User: The target is a Rap1a immunity protein domain-containing protein from Sphingomonas: MGAVVLTGGALLDDCRAKGSRRERCEAYVHGVIDATTTLAQSAGGNLLCIPTSATMDQIVGSVAGFIASAPAERHMTASSLSIYALQRAYPCPE

The starting antibody Fv is: VH: EVQLQQSGPELVKPGASVKVSCKASGYRILFHGLYWVKQSHGKSLEWIGYIHAFIDMISYNQKFKGKATLTVDKSSSTAFMHLNSLTSEDSAVYYCAREKVSRRGGMDYWGQGTSVTVSS VL: DIVLTQSPASLAVSLGQRATISCKASQSDDDDDHNWLNWYQQKPGQPPKLLIYAASYRQSAIPARFSGSGSGTDFTLNIHPVQEEDAATYYCQQDVFSPHTFGGGTKLEIK

A model of the two together, with the target as the first chain:
Amino acid sequence: MGAVVLTGGALLDDCRAKGSRRERCEAYVHGVIDATTTLAQSAGGNLLCIPTSATMDQIVGSVAGFIASAPAERHMTASSLSIYALQRAYPCPE
Amino acid sequence: EVQLQQSGPELVKPGASVKVSCKASGYRILFHGLYWVKQSHGKSLEWIGYIHAFIDMISYNQKFKGKATLTVDKSSSTAFMHLNSLTSEDSAVYYCAREKVSRRGGMDYWGQGTSVTVSS
Amino acid sequence: DIVLTQSPASLAVSLGQRATISCKASQSDDDDDHNWLNWYQQKPGQPPKLLIYAASYRQSAIPARFSGSGSGTDFTLNIHPVQEEDAATYYCQQDVFSPHTFGGGTKLEIK
């Protein structure tokens, strides 16, 4: 069974839009954060260390900004690009 | 301590393939991206590609698409770069380098380099 | 592709003096000009070593005599006071735009 995956370009379009498309972007990114946190913890670590003070606008801004800067990679899955962007924006201490 | 130990020098003929390894220790290879970089003799550095095993992200410099293939074996904590259809232009030192996990980070730990020489 | 042009290509500096190395980018990061360029030192037979990241932050264990500055398209690495072990080639590098690129290098010699 082939997975139904959102591309980074499609996510960027949603994140730049208003209304329900923007809400879709925010929900997607929140879901990616939650799933990543769960999977990283089950693998014995943490990949993202997002402070409780970070707003969804800041979080989405980090994701959208990265995807916008990387047009050659926009065909990659939105989840991979989101995780990459967020790890760089919100790294965990070693 | 963080270390990246690369495989030894390769002397090969044109048309052959080579697989360069990069064994990570002192950190979780799963949680950091890894860069591959080429340095031809007397020249600057060229980015080949990037691989992050956890997020399953692989990105190539378009110049090296089709030439290089990047993989990671999580169980051995070893990354690999496969170079195919070698020519004299592929003779170089190849480095693996760990992504510094920060907003704009660079490559904070480097392997010692693997010399690949392609000669007739 | 972002071209990083380093100058000078080589320089010779007396022990204890200041070495200044320039890196100019063909275009800038529109969102955050200040913190996107890295600097590396490479000695013969060794891999590059990260000195400065995000234009001005020293990597762990890097001596204070190394400092980075700049924003937009113009960046500078300063070494003061220059010591014998600083003889090396220095590279600037960006990892914001794909493909990631390096400058051509600046060779520092000690007089």

How does it sit?

Expert: Numbering runs sequentially along each chain; binder residues are marked VH or VL, and unmarked ones are the target's. VH F31 and VH F54 cover a hydrophobic patch around A40 and L47, while VH Y50, VH I55 and VH M57 gather around Y84. Salt bridges join VH E99 and VL D95 to R88, and VH R98 to E94. All structures and binding effects here are a prediction model's presumably sensible guesses, not measurements. Each mutant is compared with the template, the best design so far.

User: What does VH Y35T/F54Y do?

Expert: VH Y35 grazes Y84 and R88, and VH F54 rests on L39, A40 and L47. The pair is predicted to be harmful. No reliable pose emerges, so neither mutation can be singled out.

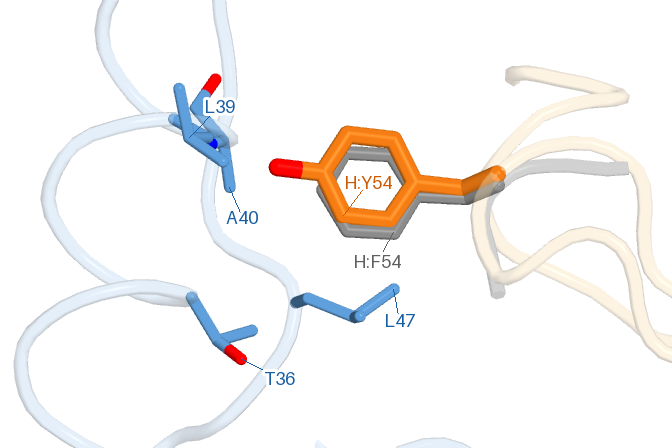
VH F54Y, with the old side chain gray and the new orange, beside target T36, L39, A40 and L47 in blue. The close-ups each come from a single predicted structure, whose polar contacts are dashed; only those that persist from model to model count as bonds in the text.

User: And VH F31->M/Y50->S?

Expert: VH F31 lies against A40, G45 and L47, its backbone hydrogen-bonding to Q87; VH Y50 meets Y84. This mutant underperforms in silico. Its placement is uncertain, perhaps because two rings that bury target surface are gone.

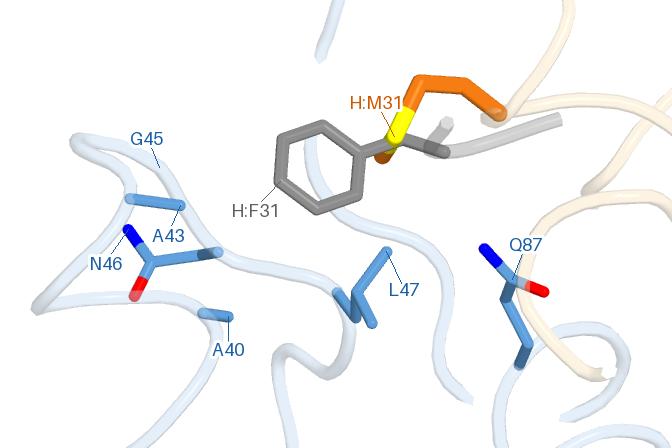
VH F31->M near target A40, G45, L47 and Q87.

User: What about VH F54->Y/S102->V?

Expert: VH F54 covers L39, A40 and L47, while VH S102 skims R88 and P91. The change is expected to reduce affinity, and yields no dependable pose. Both mutants with this tyrosine fall behind, hinting that a hydroxyl suits the nonpolar patch poorly.

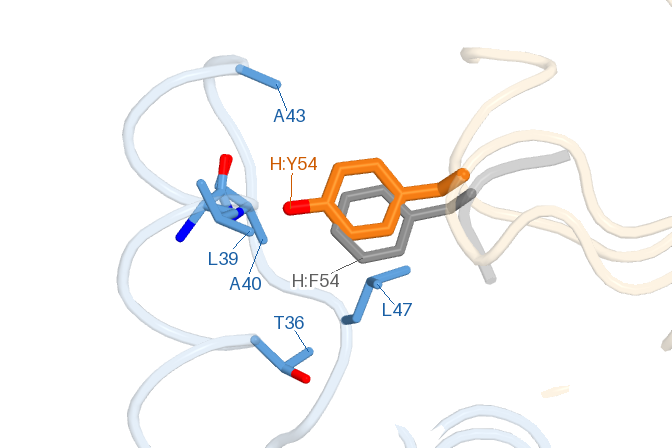
VH F54->Y near target L39, A40 and L47.

User: VH F31->L/Y35->L?

Expert: VH F31 sits on the L47 patch, and VH Y35 only brushes Y84 and R88. The leucines are predicted to be deleterious. The pose is unresolved, but hydrophobicity alone may not replace flat rings.

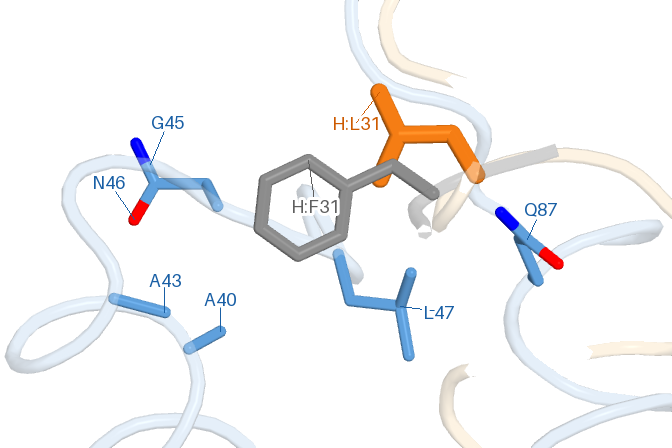
VH F31->L beside target A40, G45 and L47.

User: How about VH R28->K/VL S98->T?

Expert: VH R28 hydrogen-bonds to the A43 backbone, and VL S98 to E73. This is predicted to be helpful and becomes the template. Both bonds persist, and VL T98 also presses against E73. Its extra methyl may improve the fit, though the lysine could contribute too.

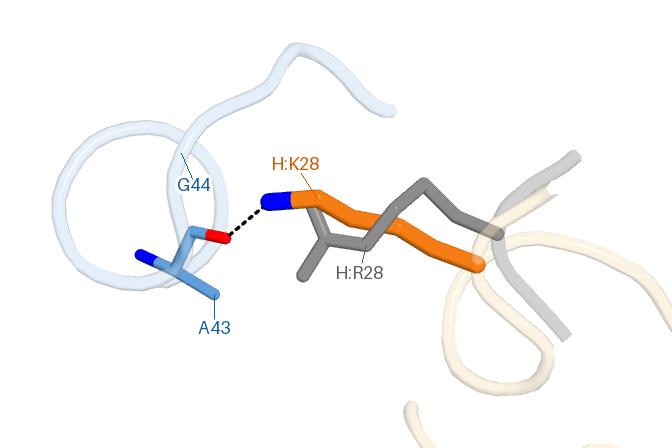
VH R28->K beside target A43 and G44.

User: VL V96->F/H100->W?

Expert: VL V96 grazes S69, and VL H100 has no consistent partner. The result is predicted to be neutral, so the template stays. VL W100 reaches Y84, while VL F96 still only grazes S69; an added contact need not bring a net gain.

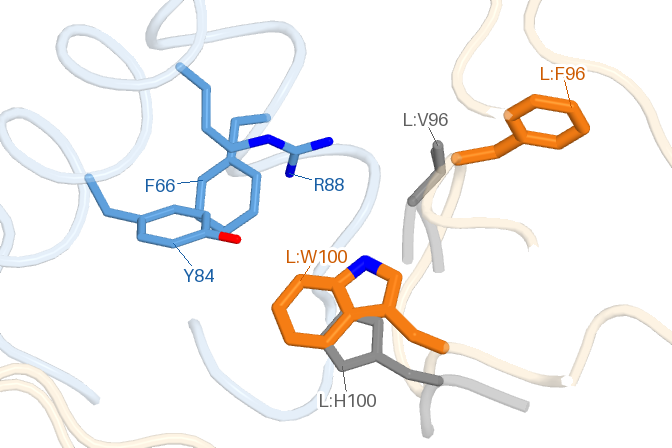
VL V96->F/H100->W with target F66, Y84 and R88.

User: What happens with VH F31->S/S102->D/G105->F?

Expert: VH F31 covers A40, A43, G45 and L47; VH S102 and VH G105 lightly touch R88. The trio is predicted to be severely damaging, with no trustworthy pose. Losing the ring is a plausible cause, but it is not isolated here.

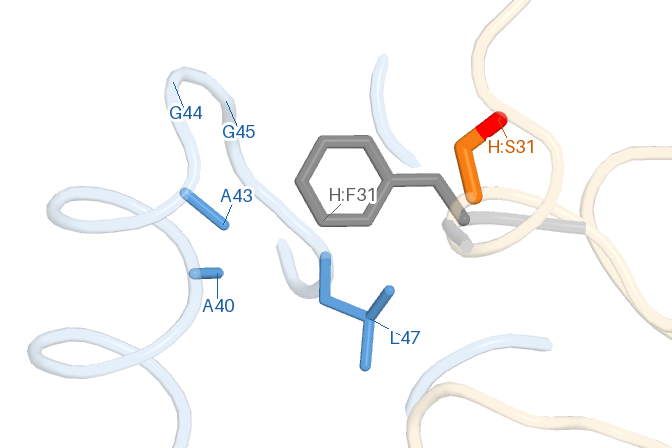
VH F31->S overlaid on the earlier pose, near target A40, A43 and L47.

User: VH I58->G/R103->G?

Expert: VH I58 brushes M76. VH R103 leans on A89 and shares a backbone hydrogen bond with R88. This mutant underperforms badly in silico and cannot be placed reliably. Two glycines may leave the binding loops too flexible.

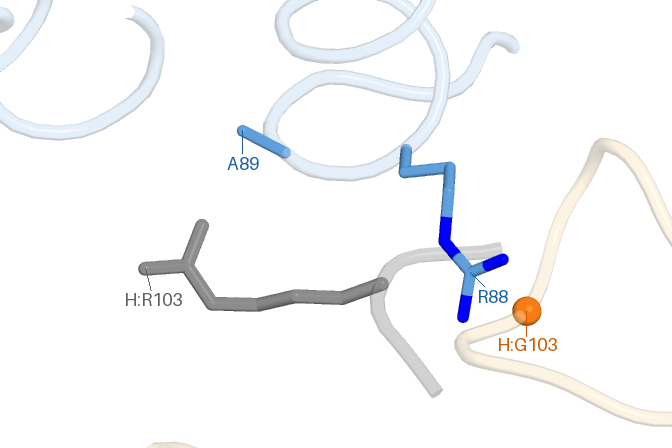
VH R103->G overlaid on the earlier pose, beside target R88 and A89.

User: And VH L30->G/S102->N?

Expert: Both make only glancing contact, VH L30 with A43 and VH S102 with R88 and P91. The mutations are expected to reduce affinity. No clear pose results, and such faint contacts do not explain the loss.

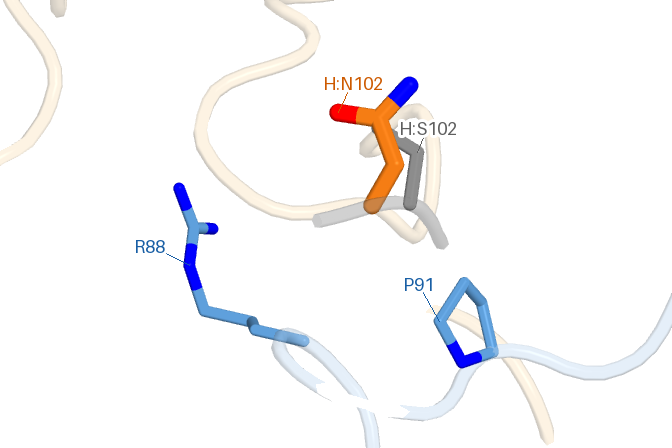
VH S102->N near target R88 and P91.

User: VH F31->Y/I55->H?

Expert: VH F31 occupies the L47 patch. VH I55 nestles against S80, I83 and Y84, with a backbone hydrogen bond to S80. The pair is predicted to be very harmful. The pose is uncertain; polar groups may be costly at these largely nonpolar contacts.

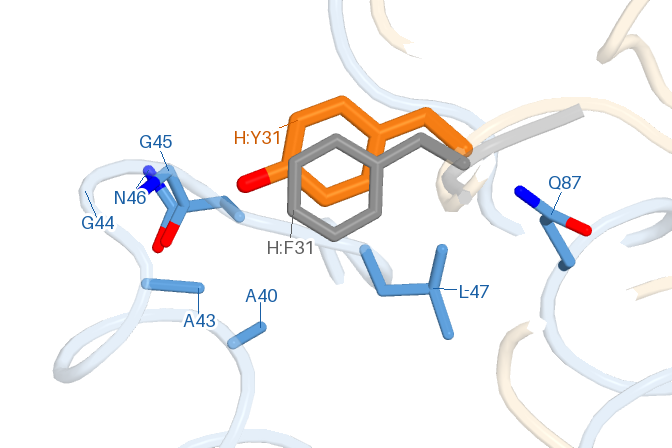
VH F31->Y near target A40, G45, L47 and Q87.

User: What about VH L30->P/F31->S?

Expert: VH L30 skims A43, beside the patch under VH F31. A large drop in affinity is expected, and no convincing pose appears. Proline could distort the loop, while serine gives up most of the ring's surface.

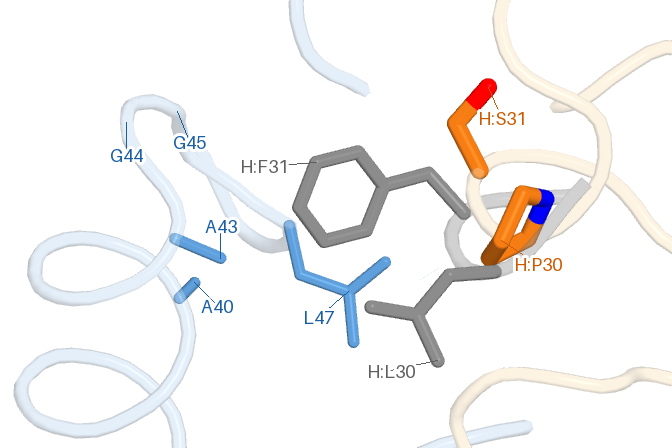
VH L30->P/F31->S beside target A40, A43 and L47.

User: VH F31->I alone?

Expert: VH F31 spans A40, A43, G45 and L47, with its backbone bonded to Q87. Isoleucine is predicted to be strongly deleterious, leaving the pose unresolved. This isolates the position: a flat, nonpolar ring probably fits against these small target residues better than a branched chain does. Every other replacement here also falls behind, though alongside other mutations.

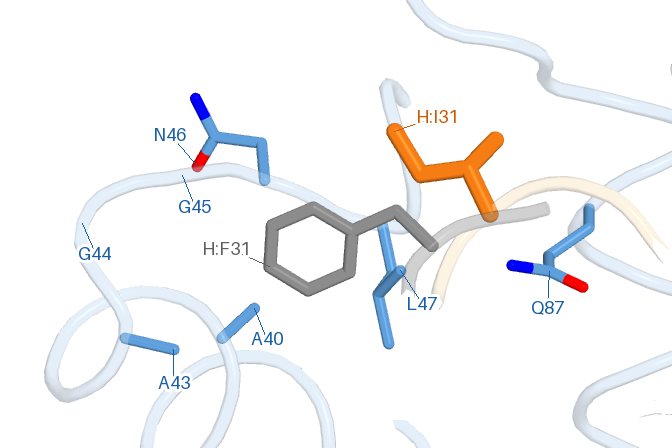
VH F31->I near target A40, A43, G45 and L47.

User: VH Y50->L alone?

Expert: VH Y50 rests against Y84. Leucine outperforms it in silico and joins the template. VH L50 keeps that contact, and VH E99 now meets Y84 too, suggesting that a smaller hydrophobic side chain lets its neighbours settle closer.

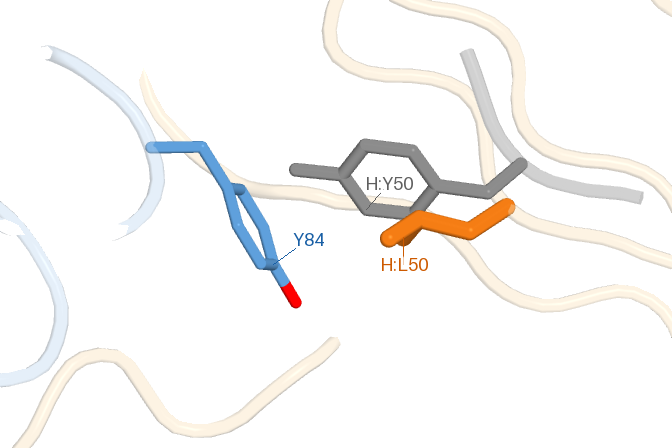
VH Y50->L beside target Y84.

User: How does VL D95->A/T98->V fare?

Expert: VL D95 forms a salt bridge with R88, and VL T98 touches and hydrogen-bonds to E73. The changes are predicted to be tolerated, without gain, so the template stands. Both polar interactions vanish, though VL V98 still touches E73. They may do little more than repay the cost of displacing water.

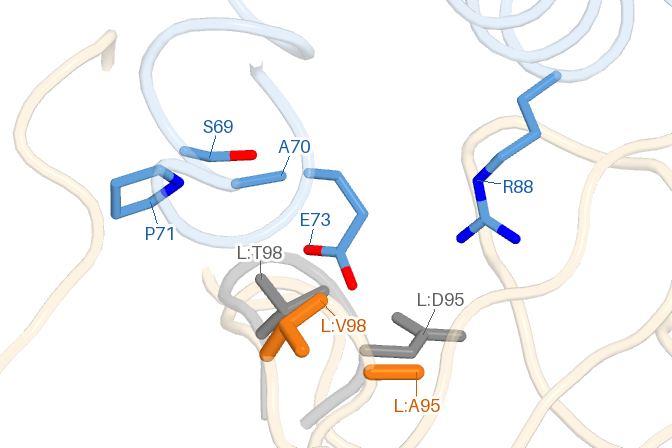
VL D95->A/T98->V with target A70, E73 and R88.

User: VH H32->K/VH R103->K/VL H100->W?

Expert: VH H32 grazes E94, VH R103 bonds backbone to backbone with R88, and VL H100 lacks a stable contact. The combination is predicted to be advantageous and is carried forward. Neither lysine holds a steady contact, but VL W100 lies against Y84. VH F31 gains A43 and G44, VL T98 gains A70, and VH I55 loses its bond to S80. The tryptophan may help, but it also appears in a neutral mutant, so the credit is unclear.

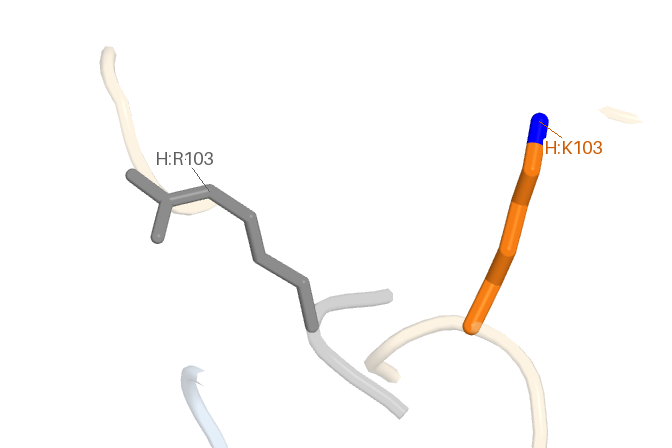
VH R103->K, with the old binder overlaid on the new pose.

User: And VH L50->F/I55->F?

Expert: Both touch Y84, and VH I55 also meets S80 and I83. This is predicted to be highly damaging. The rings keep those partners, but VL T98 loses its backbone bond to S69 and its contact with A70. Extra bulk may nudge VL out of position.

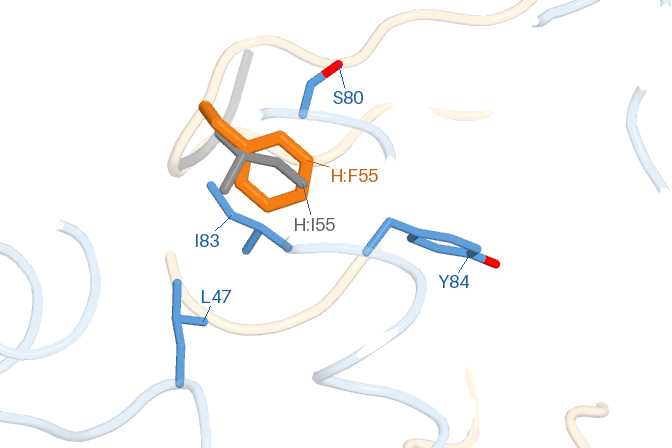
VH I55->F near target L47, S80, I83 and Y84.

User: VH I55->N/VL F97->H?

Expert: VH I55 contacts S80, I83 and Y84, while VL F97 rests on S69. The mutant underperforms in silico. VH N55 touches S80 and bonds to its backbone but gives up I83 and Y84; VL H97 stays on S69. The lost hydrophobic packing may outweigh contacts gained elsewhere with T36, A40 and Q87.

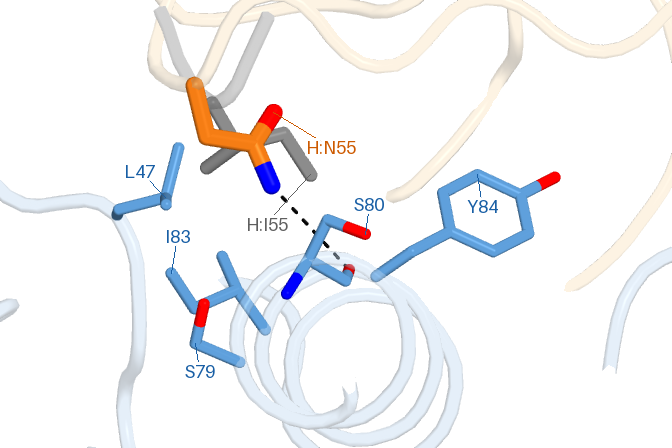
VH I55->N beside target S80, I83 and Y84.

User: What about VH H52->F/V101->N?

Expert: VH H52 hydrogen-bonds to Q87, and VH V101 brushes P91. The pair is expected to enhance affinity and enters the template. VH F52 fits against L47, Y84 and Q87, while VH N101 bonds to the C92 backbone and touches E94. VH E99 gains a bond to Q87 and a salt bridge with R88, and VH M57 reaches S80, although VH F31 lets go of A43, G44 and Q87. The new ring plausibly links the two hydrophobic patches, but either mutation could drive the gain.

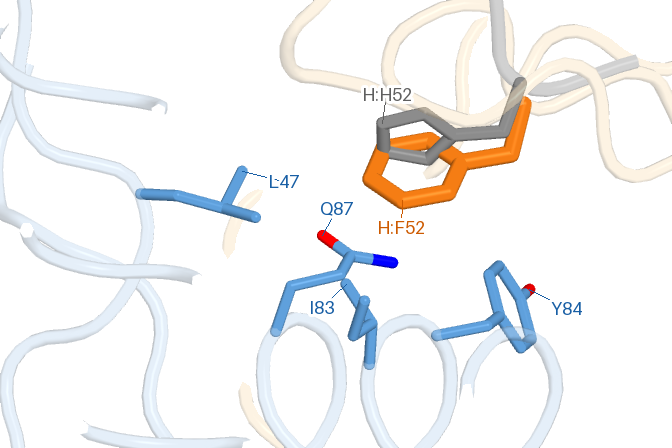
VH H52->F among target L47, I83, Y84 and Q87.

User: Which design is best overall, and what does this target want?

Expert: The current template far outperforms the start in silico. It carries VH R28->K/H32->K/Y50->L/H52->F/V101->N/R103->K and VL S98->T/H100->W: VH: EVQLQQSGPELVKPGASVKVSCKASGYKILFKGLYWVKQSHGKSLEWIGLIFAFIDMISYNQKFKGKATLTVDKSSSTAFMHLNSLTSEDSAVYYCAREKNSKRGGMDYWGQGTSVTVSS VL: DIVLTQSPASLAVSLGQRATISCKASQSDDDDDHNWLNWYQQKPGQPPKLLIYAASYRQSAIPARFSGSGSGTDFTLNIHPVQEEDAATYYCQQDVFTPWTFGGGTKLEIK

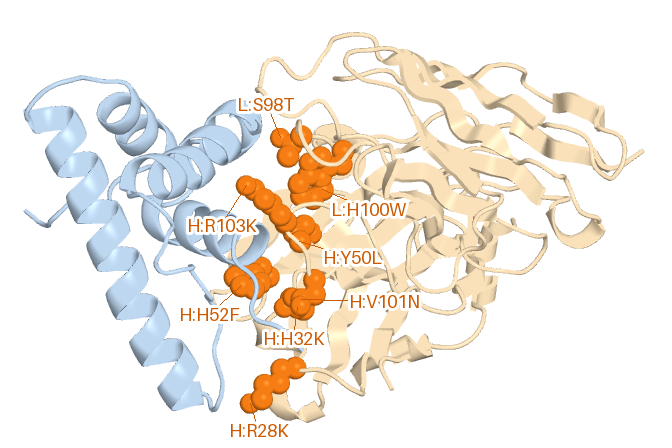
The final complex, target pale blue and binder pale orange, with side chains that differ from the start as orange spheres.

The predictions favor a hydrophobic core: phenylalanines at VH 31, 52 and 54 around target L47, isoleucine at VH 55 against S80 and I83, and leucine at VH 50 with tryptophan at VL 100 against Y84. Only the preferences at VH 31 and 50 rest on single mutations.

Around that core, the favored design pairs VH E99 with Q87 and R88, VH R98 with E94, and VH K28 and VH N101 with target backbone. The polar side chains at VL 95 and 98 appear dispensable. Avoid replacing VH F31 and, more tentatively, adding polarity at VH 54 or 55, crowding VH 50 and 55 with rings, or introducing glycines into the VH loops.